# Side-chain changes in an antibody Fv modeled against receptor-like protein kinase 2

The target was receptor-like protein kinase 2 from the 50 kb inversion clade, in a sequence that may represent only one domain.

Target sequence: MAAGNVYSFGVILLELLTGKPAVTDGMELVKWVLSNPTNQDYILDFNVSRTSEAIRNHMLAILNIALVCVSTSPEARPTMKSVLEMLLNTR

Starting Fv: VH: QVQLQQSGPELVRPGVSVKISCKGSGYDFTDDYMHWVKQSHAESLEWIGVIYVGNGNTNYNQKFKDKATMTVDISSSTAYLELARLTSEDSAIYYCARAVNVLYNLHYWGQGTLVTVSS VL: DIVMTQTPKFLLVSAGDKVTITCKASQSVGGGVTWYQQKPGQSPKLLIYYKSLQFTGVPDRFTGSGYGTDFTFTISTVQAEDLAVYFCQQYNNGHVTFGGGTKVEIK

Co-folded model of the target and the binder:
């Protein structure tokens, strides 16, 4: 019953990683992240400058999970079960 | 459903340029990434680069930066790969491939365009 | 560039055998490995992404695992239709590289 919510869960993960709301001034957060690879690097560089290699790797894993969840094609999105398994295995 | 239809085979002489097309259908062309991949033989895949269709931003493999130019025409839902100053080393099959996320998972592939550079 | 070392280069197997293909990355790519199948005369087809996620419609016999530098692709019970070249692919820092491919033939 939660399979249709994978995209929304991905948006929540992106909000947590970036500190940005899902929509700002008519721009969807997902579109901002996708429009320029530098925006993704900014997310990682901000967190890396303050953290250990282990924490950076966890942040990268969570970012990658979020990015698959917000795939533009629904058929390329994982199931919610797969997402939870991926989150448990980021350690 | 999702289709990437590439232009037909090219037989060209050394030193000229070729422009390969890749028309996307069955999806929203503007929010995805289009990649180009070279296959010189059965066990040799090389990534040429990616273009984000919505704004034209590109990222090239440095090996191909002086060889390849990627562009898009949003109005015709068509991506293009131009290969300059062709040599026999450029003879290959060239694929367009659509990624639906930024992890560059190449979900959908065109049928390939054979480029043959004859001497 | 991150080099993807794919082994073996060639496998000749019988239907029903387990096939195991390995890719090693020259530096960590986290879970960022994808596996493709290319049957004779066809374009590559995505089977497994983000180390272990099956793309829609991919049979359960195709699985992937790994993290960091060492990745494994498995066909649990190979079938005649699985004759193909298999490629691993990595993504890291805006760059894509492919493994050298593994040709799987069925005797």
């Amino acid at each position: 019953m939660a399979a249709g919510n994978v995209y929304s869960f991905g948006v929540i993960l992106l909000e947590l990683l970036t500190g940005k709301p899902a929509v700002t001034d008519g721009m969807e957060l997902v579109k901002w992240v996708l429009s320029n690879p530098t925006n993704q690097d900014y997310i990682l560089d901000f967190n890396v400058s303050r953290t250990s290699e282990a924490i950076r790797n966890h942040m990268l894993a969570i970012l990658n999970i979020a990015l698959v969840c917000v795939s533009t094609s629904p058929e390329a999105r994982p199931t919610m079960k797969s997402v939870l398994e991926m989150l448990l295995n980021t350690r | 459903q999702v289709q990437l239809q590439q232009s037909g085979p090219e037989l060209v002489r050394p030193g000229v340029s070729v422009k390969i097309s890749c028309k996307g259908s069955g999806y929203d062309f503007t929010d995805d990434y289009m990649h180009w991949v070279k296959q010189s033989h059965a066990e040799s895949l090389e990534w040429i680069g990616v273009i984000y269709v919505g704004n034209g931003n590109t990222n090239y493999n440095q090996k191909f930066k002086d060889k390849a130019t990627m562009t898009v025409d949003i109005s015709s839902s068509t991506a293009y790969l131009e290969l300059a100053r062709l040599t026999s080393e450029d003879s290959a099959i060239y694929y367009c491939a659509r990624a639906v996320n930024v992890l560059y998972n190449l979900h959908y592939w065109g049928q390939g365009t054979l480029v043959t550079v004859s001497s | 560039d991150i080099v993807m070392t794919q082994t073996p280069k060639f496998l000749l197997v019988s239907a029903g055998d387990k096939v195991t293909i390995t890719c090693k990355a020259s530096q960590s790519v986290g879970g960022g490995v994808t596996w493709y199948q290319q049957k004779p005369g066809q374009s590559p087809k995505l089977l497994i992404y983000y180390k272990s996620l099956q793309f829609t419609g991919v049979p359960d016999r195709f699985t992937g695992s790994g993290y960091g530098t060492d990745f494994t692709f498995t066909i649990s019970t190979v079938q005649a239709e699985d004759l193909a070249v298999y490629f691993c692919q990595q993504y890291n820092n805006g760059h894509v590289t492919f493994g050298g491919g593994t040709k799987v033939e069925i005797k």

The site spanned helical residues, including Leu34, Asn64, Leu67, Val68 and Met86, and the loop around Thr72. Binder residues carry H: or L: for the heavy or light chain, and target residues have no prefix. Numbering is sequential along each chain rather than by an antibody scheme.

All structures and effects on binding were computed, and none was tested experimentally. Each variant was built on and compared with the current lead, initially the starting Fv.

## L:tyrosine 49 to leucine and L:tyrosine 50 to lysine

Of the replaced tyrosines, framework residue L:Tyr49 lay against Val68 and hydrogen-bonded to the Ala76 backbone, while L:Tyr50 in CDR-L2 contacted Asn64 and Met86. The pair of changes was expected to hurt binding and was dropped. No reliable pose emerged. Leucine cannot make the hydroxyl's bond, and lysine may suit Met86 poorly, but neither was tested alone.

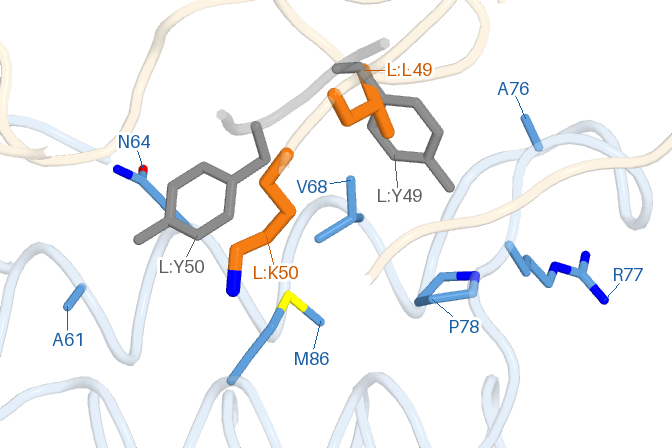
L:tyrosine 49 to leucine and L:tyrosine 50 to lysine, laid onto the earlier pose near Asn64, Val68, Ala76 and Met86, with old side chains gray, new ones orange and target residues blue. These views use one predicted model apiece and draw its polar contacts as dashes; the text goes by what most predictions agree on, which may be fewer bonds.

## H:aspartate 31 to threonine, H:asparagine 55 to tyrosine, H:valine 102 to proline and L:tyrosine 50 to tryptophan

Before these changes, H:Asp31 grazed Lys31 and Thr72, and H:Asn55 bonded to the Ser35 backbone. H:Val102 rested on Leu34 and Leu67, and L:Tyr50 on Asn64 and Met86. The result was a predicted loss. The pose was uncertain, though bulkier rings or proline's missing backbone NH could have disturbed the fit.

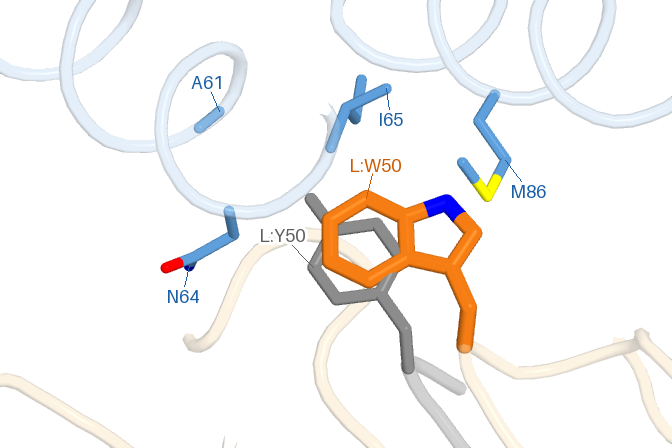
L:tyrosine 50 to tryptophan beside Asn64, Ile65 and Met86.

## L:lysine 51 to alanine

This change shortened L:Lys51, a CDR-L2 residue with no stable target contact. It was expected to help, and the variant became the current lead. Alanine also stayed clear of the target, while H:Asn101 gained packing against Ser71. Any benefit was probably indirect, perhaps through the loop's shape or charge.

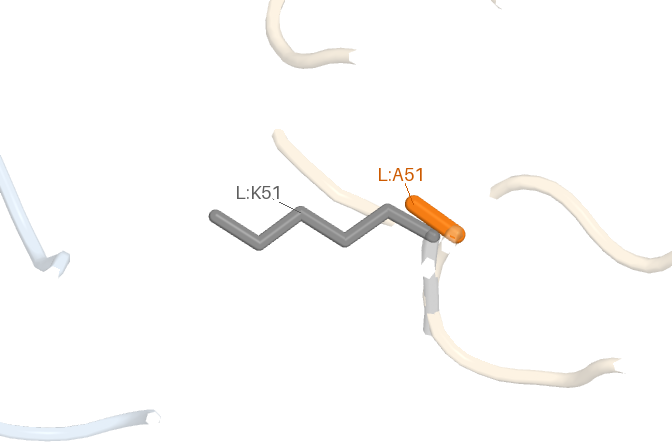
L:lysine 51 to alanine, with no target residue close enough to draw.

## H:valine 100 to serine

The valine replaced here, in CDR-H3, shared a backbone hydrogen bond with Thr72 and leaned on Ser73. Serine brought a predicted loss and was not kept. It could not be placed reliably. Valine's branched side chain may have steadied the loop in this lead's pose.

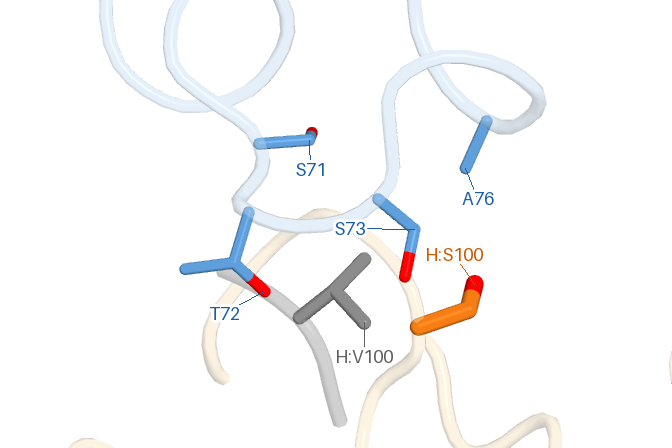
H:valine 100 to serine near Ser71, Thr72, Ser73 and Ala76.

## L:asparagine 93 to glycine

This change removed a CDR-L3 side chain that only brushed Thr38, Asn39 and Gln40. The predicted loss was large, and the pose became unreliable. Such light contacts did not explain the size of the effect, although glycine may have loosened the loop.

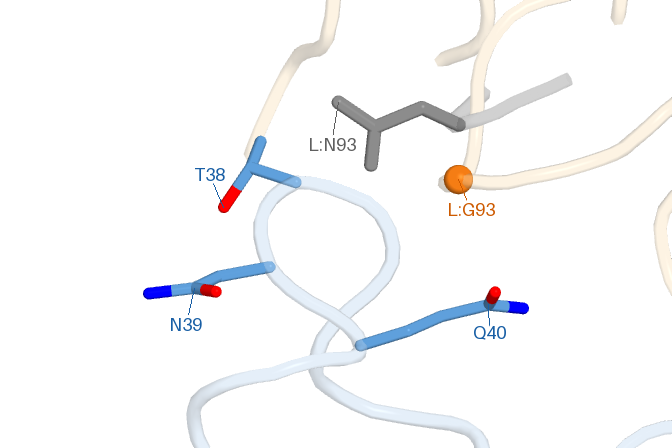
L:asparagine 93 to glycine near Thr38, Asn39 and Gln40.

## H:asparagine 59 to lysine and L:leucine 53 to phenylalanine

Both changes enlarged contact residues: H:Asn59 in CDR-H2 met Pro37 and Thr38, and L:Leu53 in CDR-L2 met Met86. Together they were expected to hurt, so the current lead stood. No dependable pose resulted. Either side chain might have crowded its patch.

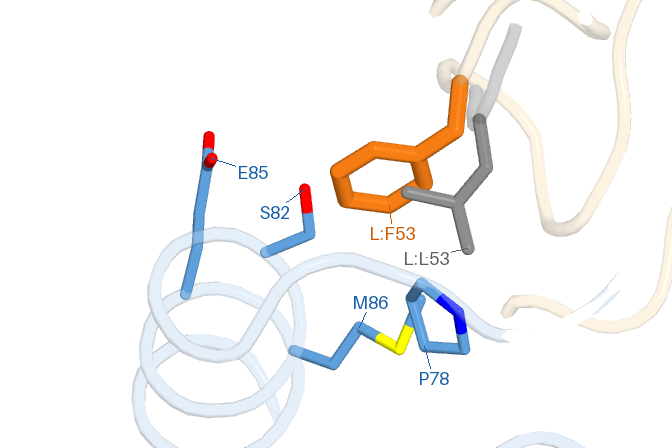
L:leucine 53 to phenylalanine near Pro78, Ser82, Glu85 and Met86.

## H:tyrosine 108 to phenylalanine

H:Tyr108, at the end of CDR-H3, hydrogen-bonded to Glu75 before losing its hydroxyl in this variant. A loss was predicted. The model settled on no clear pose, suggesting that the bond to the carboxylate helped position this lead.

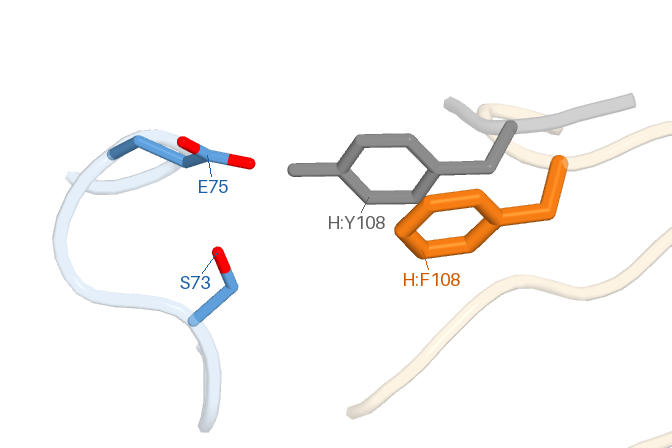
H:tyrosine 108 to phenylalanine beside Ser73 and Glu75.

## H:tyrosine 104 to glycine and L:asparagine 93 to arginine

Ahead of these changes, H:Tyr104 in CDR-H3 bonded to the Pro37 backbone, and L:Asn93 skimmed Thr38 through Gln40. The combination gave a predicted gain, and both changes entered the current lead.

L:Arg93 lay along Asn39 and Asp41 and formed a salt bridge with Asp41, whereas H:Gly104 made no lasting contact. H:Val50 and H:Tyr52 picked up Pro37, but H:Tyr52 left Leu34 and L:Tyr50 left Asn64. The new charge pair was a plausible cause, though arginine was not introduced alone.

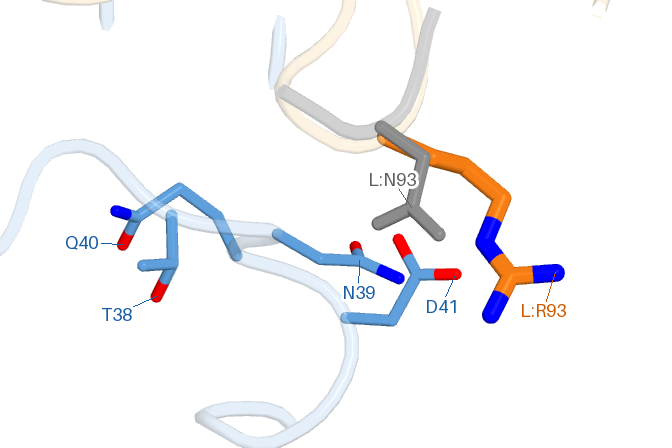
L:asparagine 93 to arginine with Thr38, Asn39, Gln40 and Asp41.

## H:valine 53 to proline, H:valine 102 to glycine, H:glycine 104 to tyrosine and L:glycine 32 to isoleucine

Among the replaced residues, only H:Val102 touched the target consistently, at Leu34 and Leu67. H:Val53 in CDR-H2, H:Gly104 and L:Gly32 in CDR-L1 did not. A large gain was predicted, and the current lead took all four changes.

The pose shifted. H:Gly102 made a backbone-to-backbone hydrogen bond with Leu67, and L:Ile32 packed against Asn64. The restored H:Tyr104 only grazed Pro37, and H:Pro53 stayed out of contact. H:Thr30 gained a bond to Lys31, H:Val100 bonded to Ser71 and H:Tyr52 returned to Leu34, while H:Asp32 released Thr72. Glycine may have let CDR-H3 approach the helix more closely while isoleucine filled a gap, but their contributions were not separated.

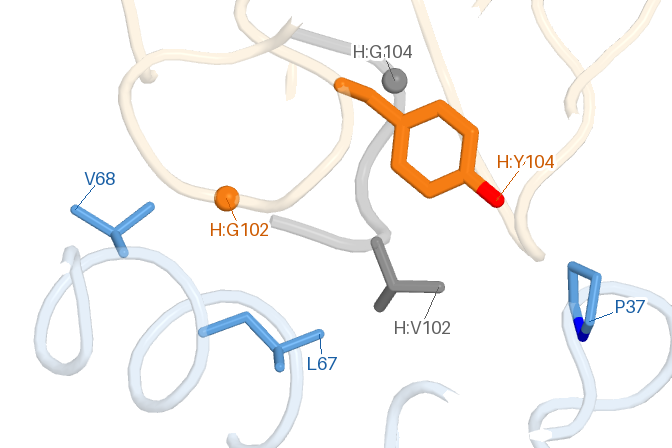
H:valine 102 to glycine and H:glycine 104 to tyrosine near Pro37, Leu67 and Val68, with the old binder laid onto the new pose.

## H:aspartate 28 to serine and L:arginine 93 to tyrosine

Before substitution, H:Asp28 in CDR-H1 lightly touched Lys31. L:Arg93 paired with Asp41, bonded to Asn57 and lay on Leu60, close to the like-charged Arg56. The variant was expected to hurt binding and was set aside.

L:Tyr93 kept Asn57 and Leu60 but could form no salt bridge, and H:Ser28 had no stable contact. H:Thr30 and H:Asp31 lost their bonds to Lys31, and L:Tyr49 left Val68. Weaker charge pairing at either site may have been responsible.

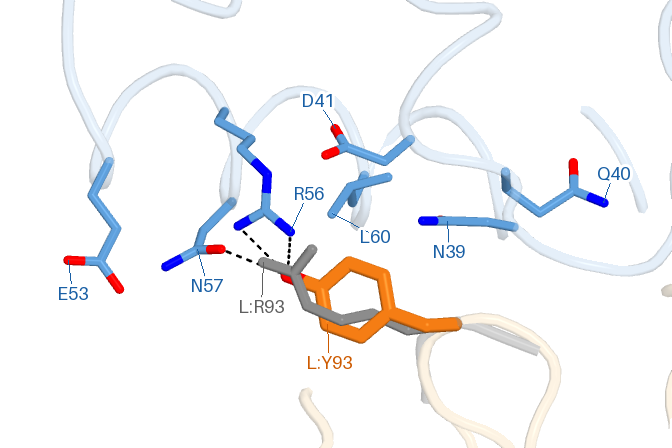
H-chain and target context aside, this view shows L:arginine 93 to tyrosine near Asp41, Arg56, Asn57 and Leu60.

## H:valine 100 to serine and L:glutamine 54 to arginine

Of the residues changed, H:Val100 now bonded through its backbone to Ser71 and rested on Ala76, while L:Gln54 in CDR-L2 had no stable contact. Predicted binding was essentially unchanged, and the current lead was retained. Serine kept the Ser71 bond but lost Ala76, and arginine stayed off the target. Valine's side chain may have mattered less in the shifted pose, unless arginine offset its removal.

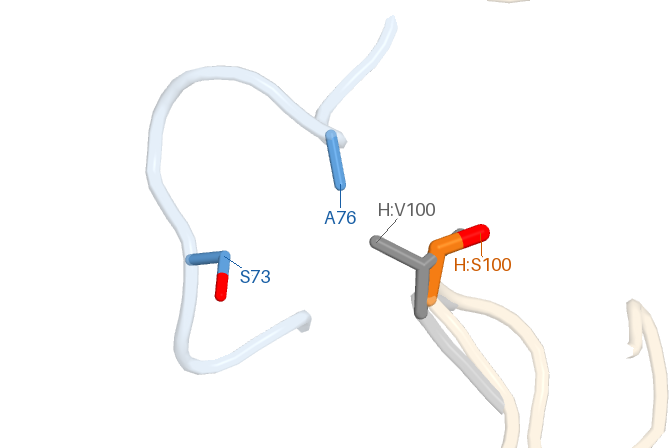
H:valine 100 to serine beside Ser73 and Ala76.

## H:tyrosine 52 to histidine

This CDR-H2 change replaced a ring that covered Leu34 and Ser35. It produced a predicted loss. Histidine kept Ser35 but traded packing on Leu34 for a bond to its backbone. H:Asp32 regained Thr72, and H:Val50 and H:Tyr104 engaged Pro37, but the bonds to Lys31 and the L:Arg93 contact with Leu60 disappeared. The larger, less polar tyrosine ring probably suited Leu34 better.

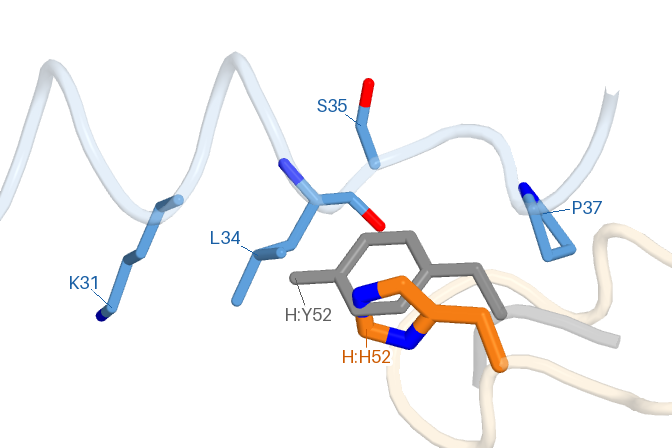
H:tyrosine 52 to histidine near Lys31, Leu34, Ser35 and Pro37.

## H:glycine 102 to valine, H:tyrosine 104 to glycine, H:asparagine 105 to serine and L:arginine 93 to glycine

Going into this variant, H:Gly102 bonded to the Leu67 backbone, H:Tyr104 brushed Pro37 and H:Asn105 brushed Val68. L:Arg93 engaged Asp41, Asn57 and Leu60. The changes were expected to hurt substantially.

H:Val102 again packed against Leu34 and Leu67, without the backbone bond, and the other new residues made no stable contact. Bonds formed to Thr72 and Ser73, but H:Thr30 lost Lys31 and H:Asn59 lost Pro37. Giving up both the Leu67 bond and the Asp41 salt bridge likely contributed.

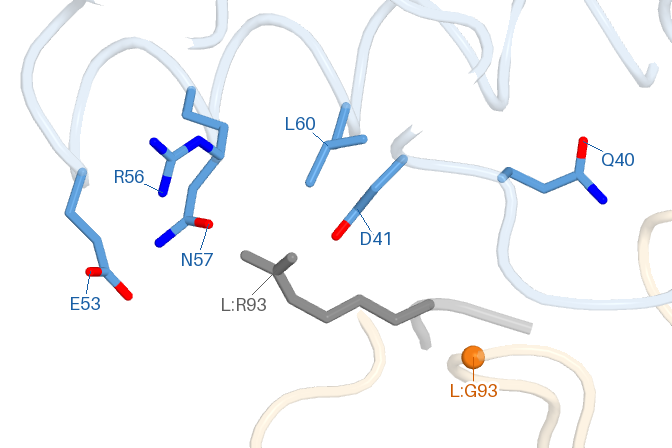
L:arginine 93 to glycine near Asp41, Arg56, Asn57 and Leu60.

## H:aspartate 28 to threonine, H:tyrosine 104 to glycine, L:glutamine 54 to arginine and L:asparagine 92 to serine

These changes fell at the margins: H:Asp28 grazed Lys31, H:Tyr104 grazed Pro37, and neither light-chain residue held a contact. The outcome was a predicted loss. No replacement engaged the target steadily. H:Asn101 gained packing on Ala76, H:Leu103 exchanged Leu34 for Gln40, and the bonds to Lys31 were lost. The effect was probably indirect and could not be assigned to one change.

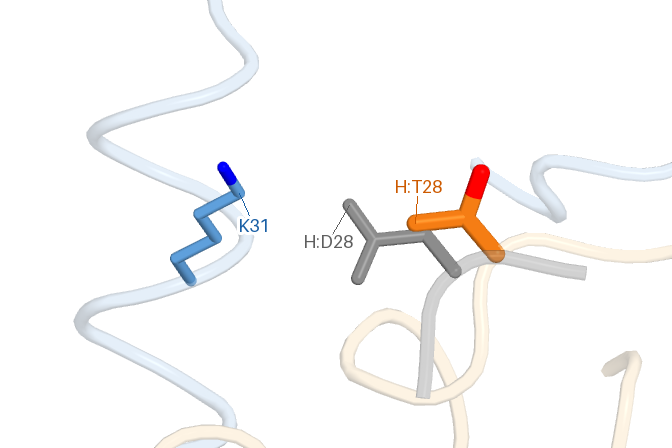
H:aspartate 28 to threonine beside Lys31.

## H:leucine 103 to valine and L:arginine 93 to lysine

Both changes were chemically conservative. H:Leu103 in CDR-H3 sat against Leu34 and Leu67, and L:Arg93 reached Asp41, Asn57 and Leu60. The predicted loss was large.

Valine made only faint contact with Leu67. Lysine remained near Arg56 but lost arginine's favorable contacts, and the CDR-H1 bonds to Lys31 vanished. Valine was probably too short, and lysine's charge apparently could not substitute for the broad guanidinium group, though the changes were not tested separately.

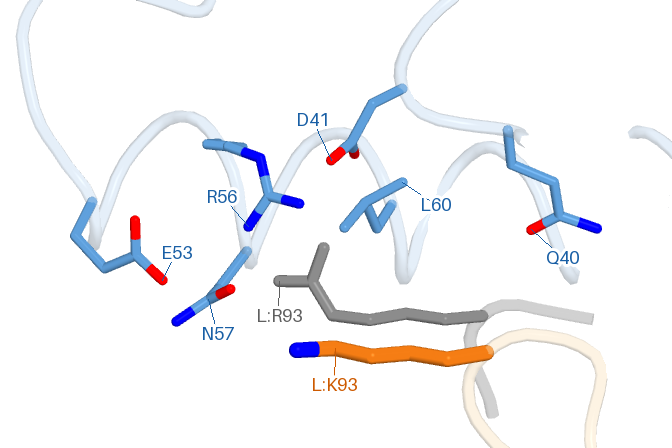
L:arginine 93 to lysine near Asp41, Arg56, Asn57 and Leu60.

## The resulting design

The best design combined H:valine 53 to proline, H:valine 102 to glycine, L:glycine 32 to isoleucine, L:lysine 51 to alanine and L:asparagine 93 to arginine. H:Tyr104 ended as it began. The interface was modeled with confidence and represented a large predicted gain over the start.

Final Fv: VH: QVQLQQSGPELVRPGVSVKISCKGSGYDFTDDYMHWVKQSHAESLEWIGVIYPGNGNTNYNQKFKDKATMTVDISSSTAYLELARLTSEDSAIYYCARAVNGLYNLHYWGQGTLVTVSS VL: DIVMTQTPKFLLVSAGDKVTITCKASQSVGGIVTWYQQKPGQSPKLLIYYASLQFTGVPDRFTGSGYGTDFTFTISTVQAEDLAVYFCQQYNRGHVTFGGGTKVEIK

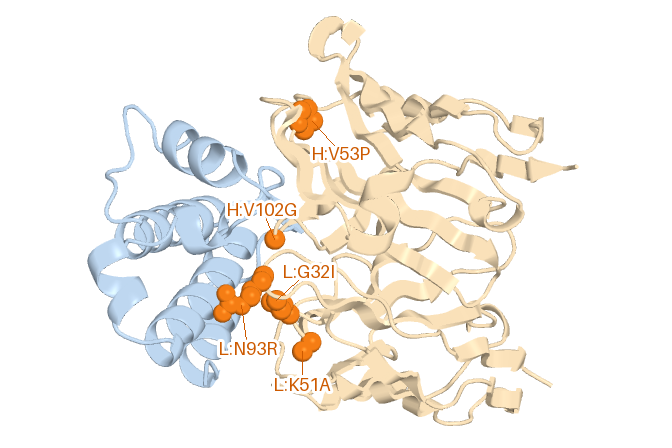
The final complex, with the target pale blue, the binder pale orange and side chains that differ from the start as orange spheres.

## What the predictions favor

The predictions favored nonpolar cover for Leu34 and Leu67 from H:Tyr33, H:Tyr52 and H:Leu103, with H:Gly102 bonding to the Leu67 backbone. Around them, H:Asn55, H:Asn57 and H:Asn59 supplied polar groups for the backbone at Ser35 and Pro37. On the light chain, aromatic or aliphatic side chains at L:32, L:49, L:50 and L:53 covered Asn64, Ile65, Val68 and Met86, and framework L:Tyr67 reached Asn89 through Arg91.

The favored design also matched the target's charges, with L:Arg93 at Asp41 and H:Asp31, supported by H:Thr30, at Lys31. The models argued against glycine at L:93, histidine at H:52 and, at least in the earlier pose, phenylalanine at H:108. With less certainty, because the changes came in groups, they also disfavored lysine or tyrosine in place of L:Arg93, a shorter side chain at H:103 and replacement of the tyrosines at L:49 and L:50.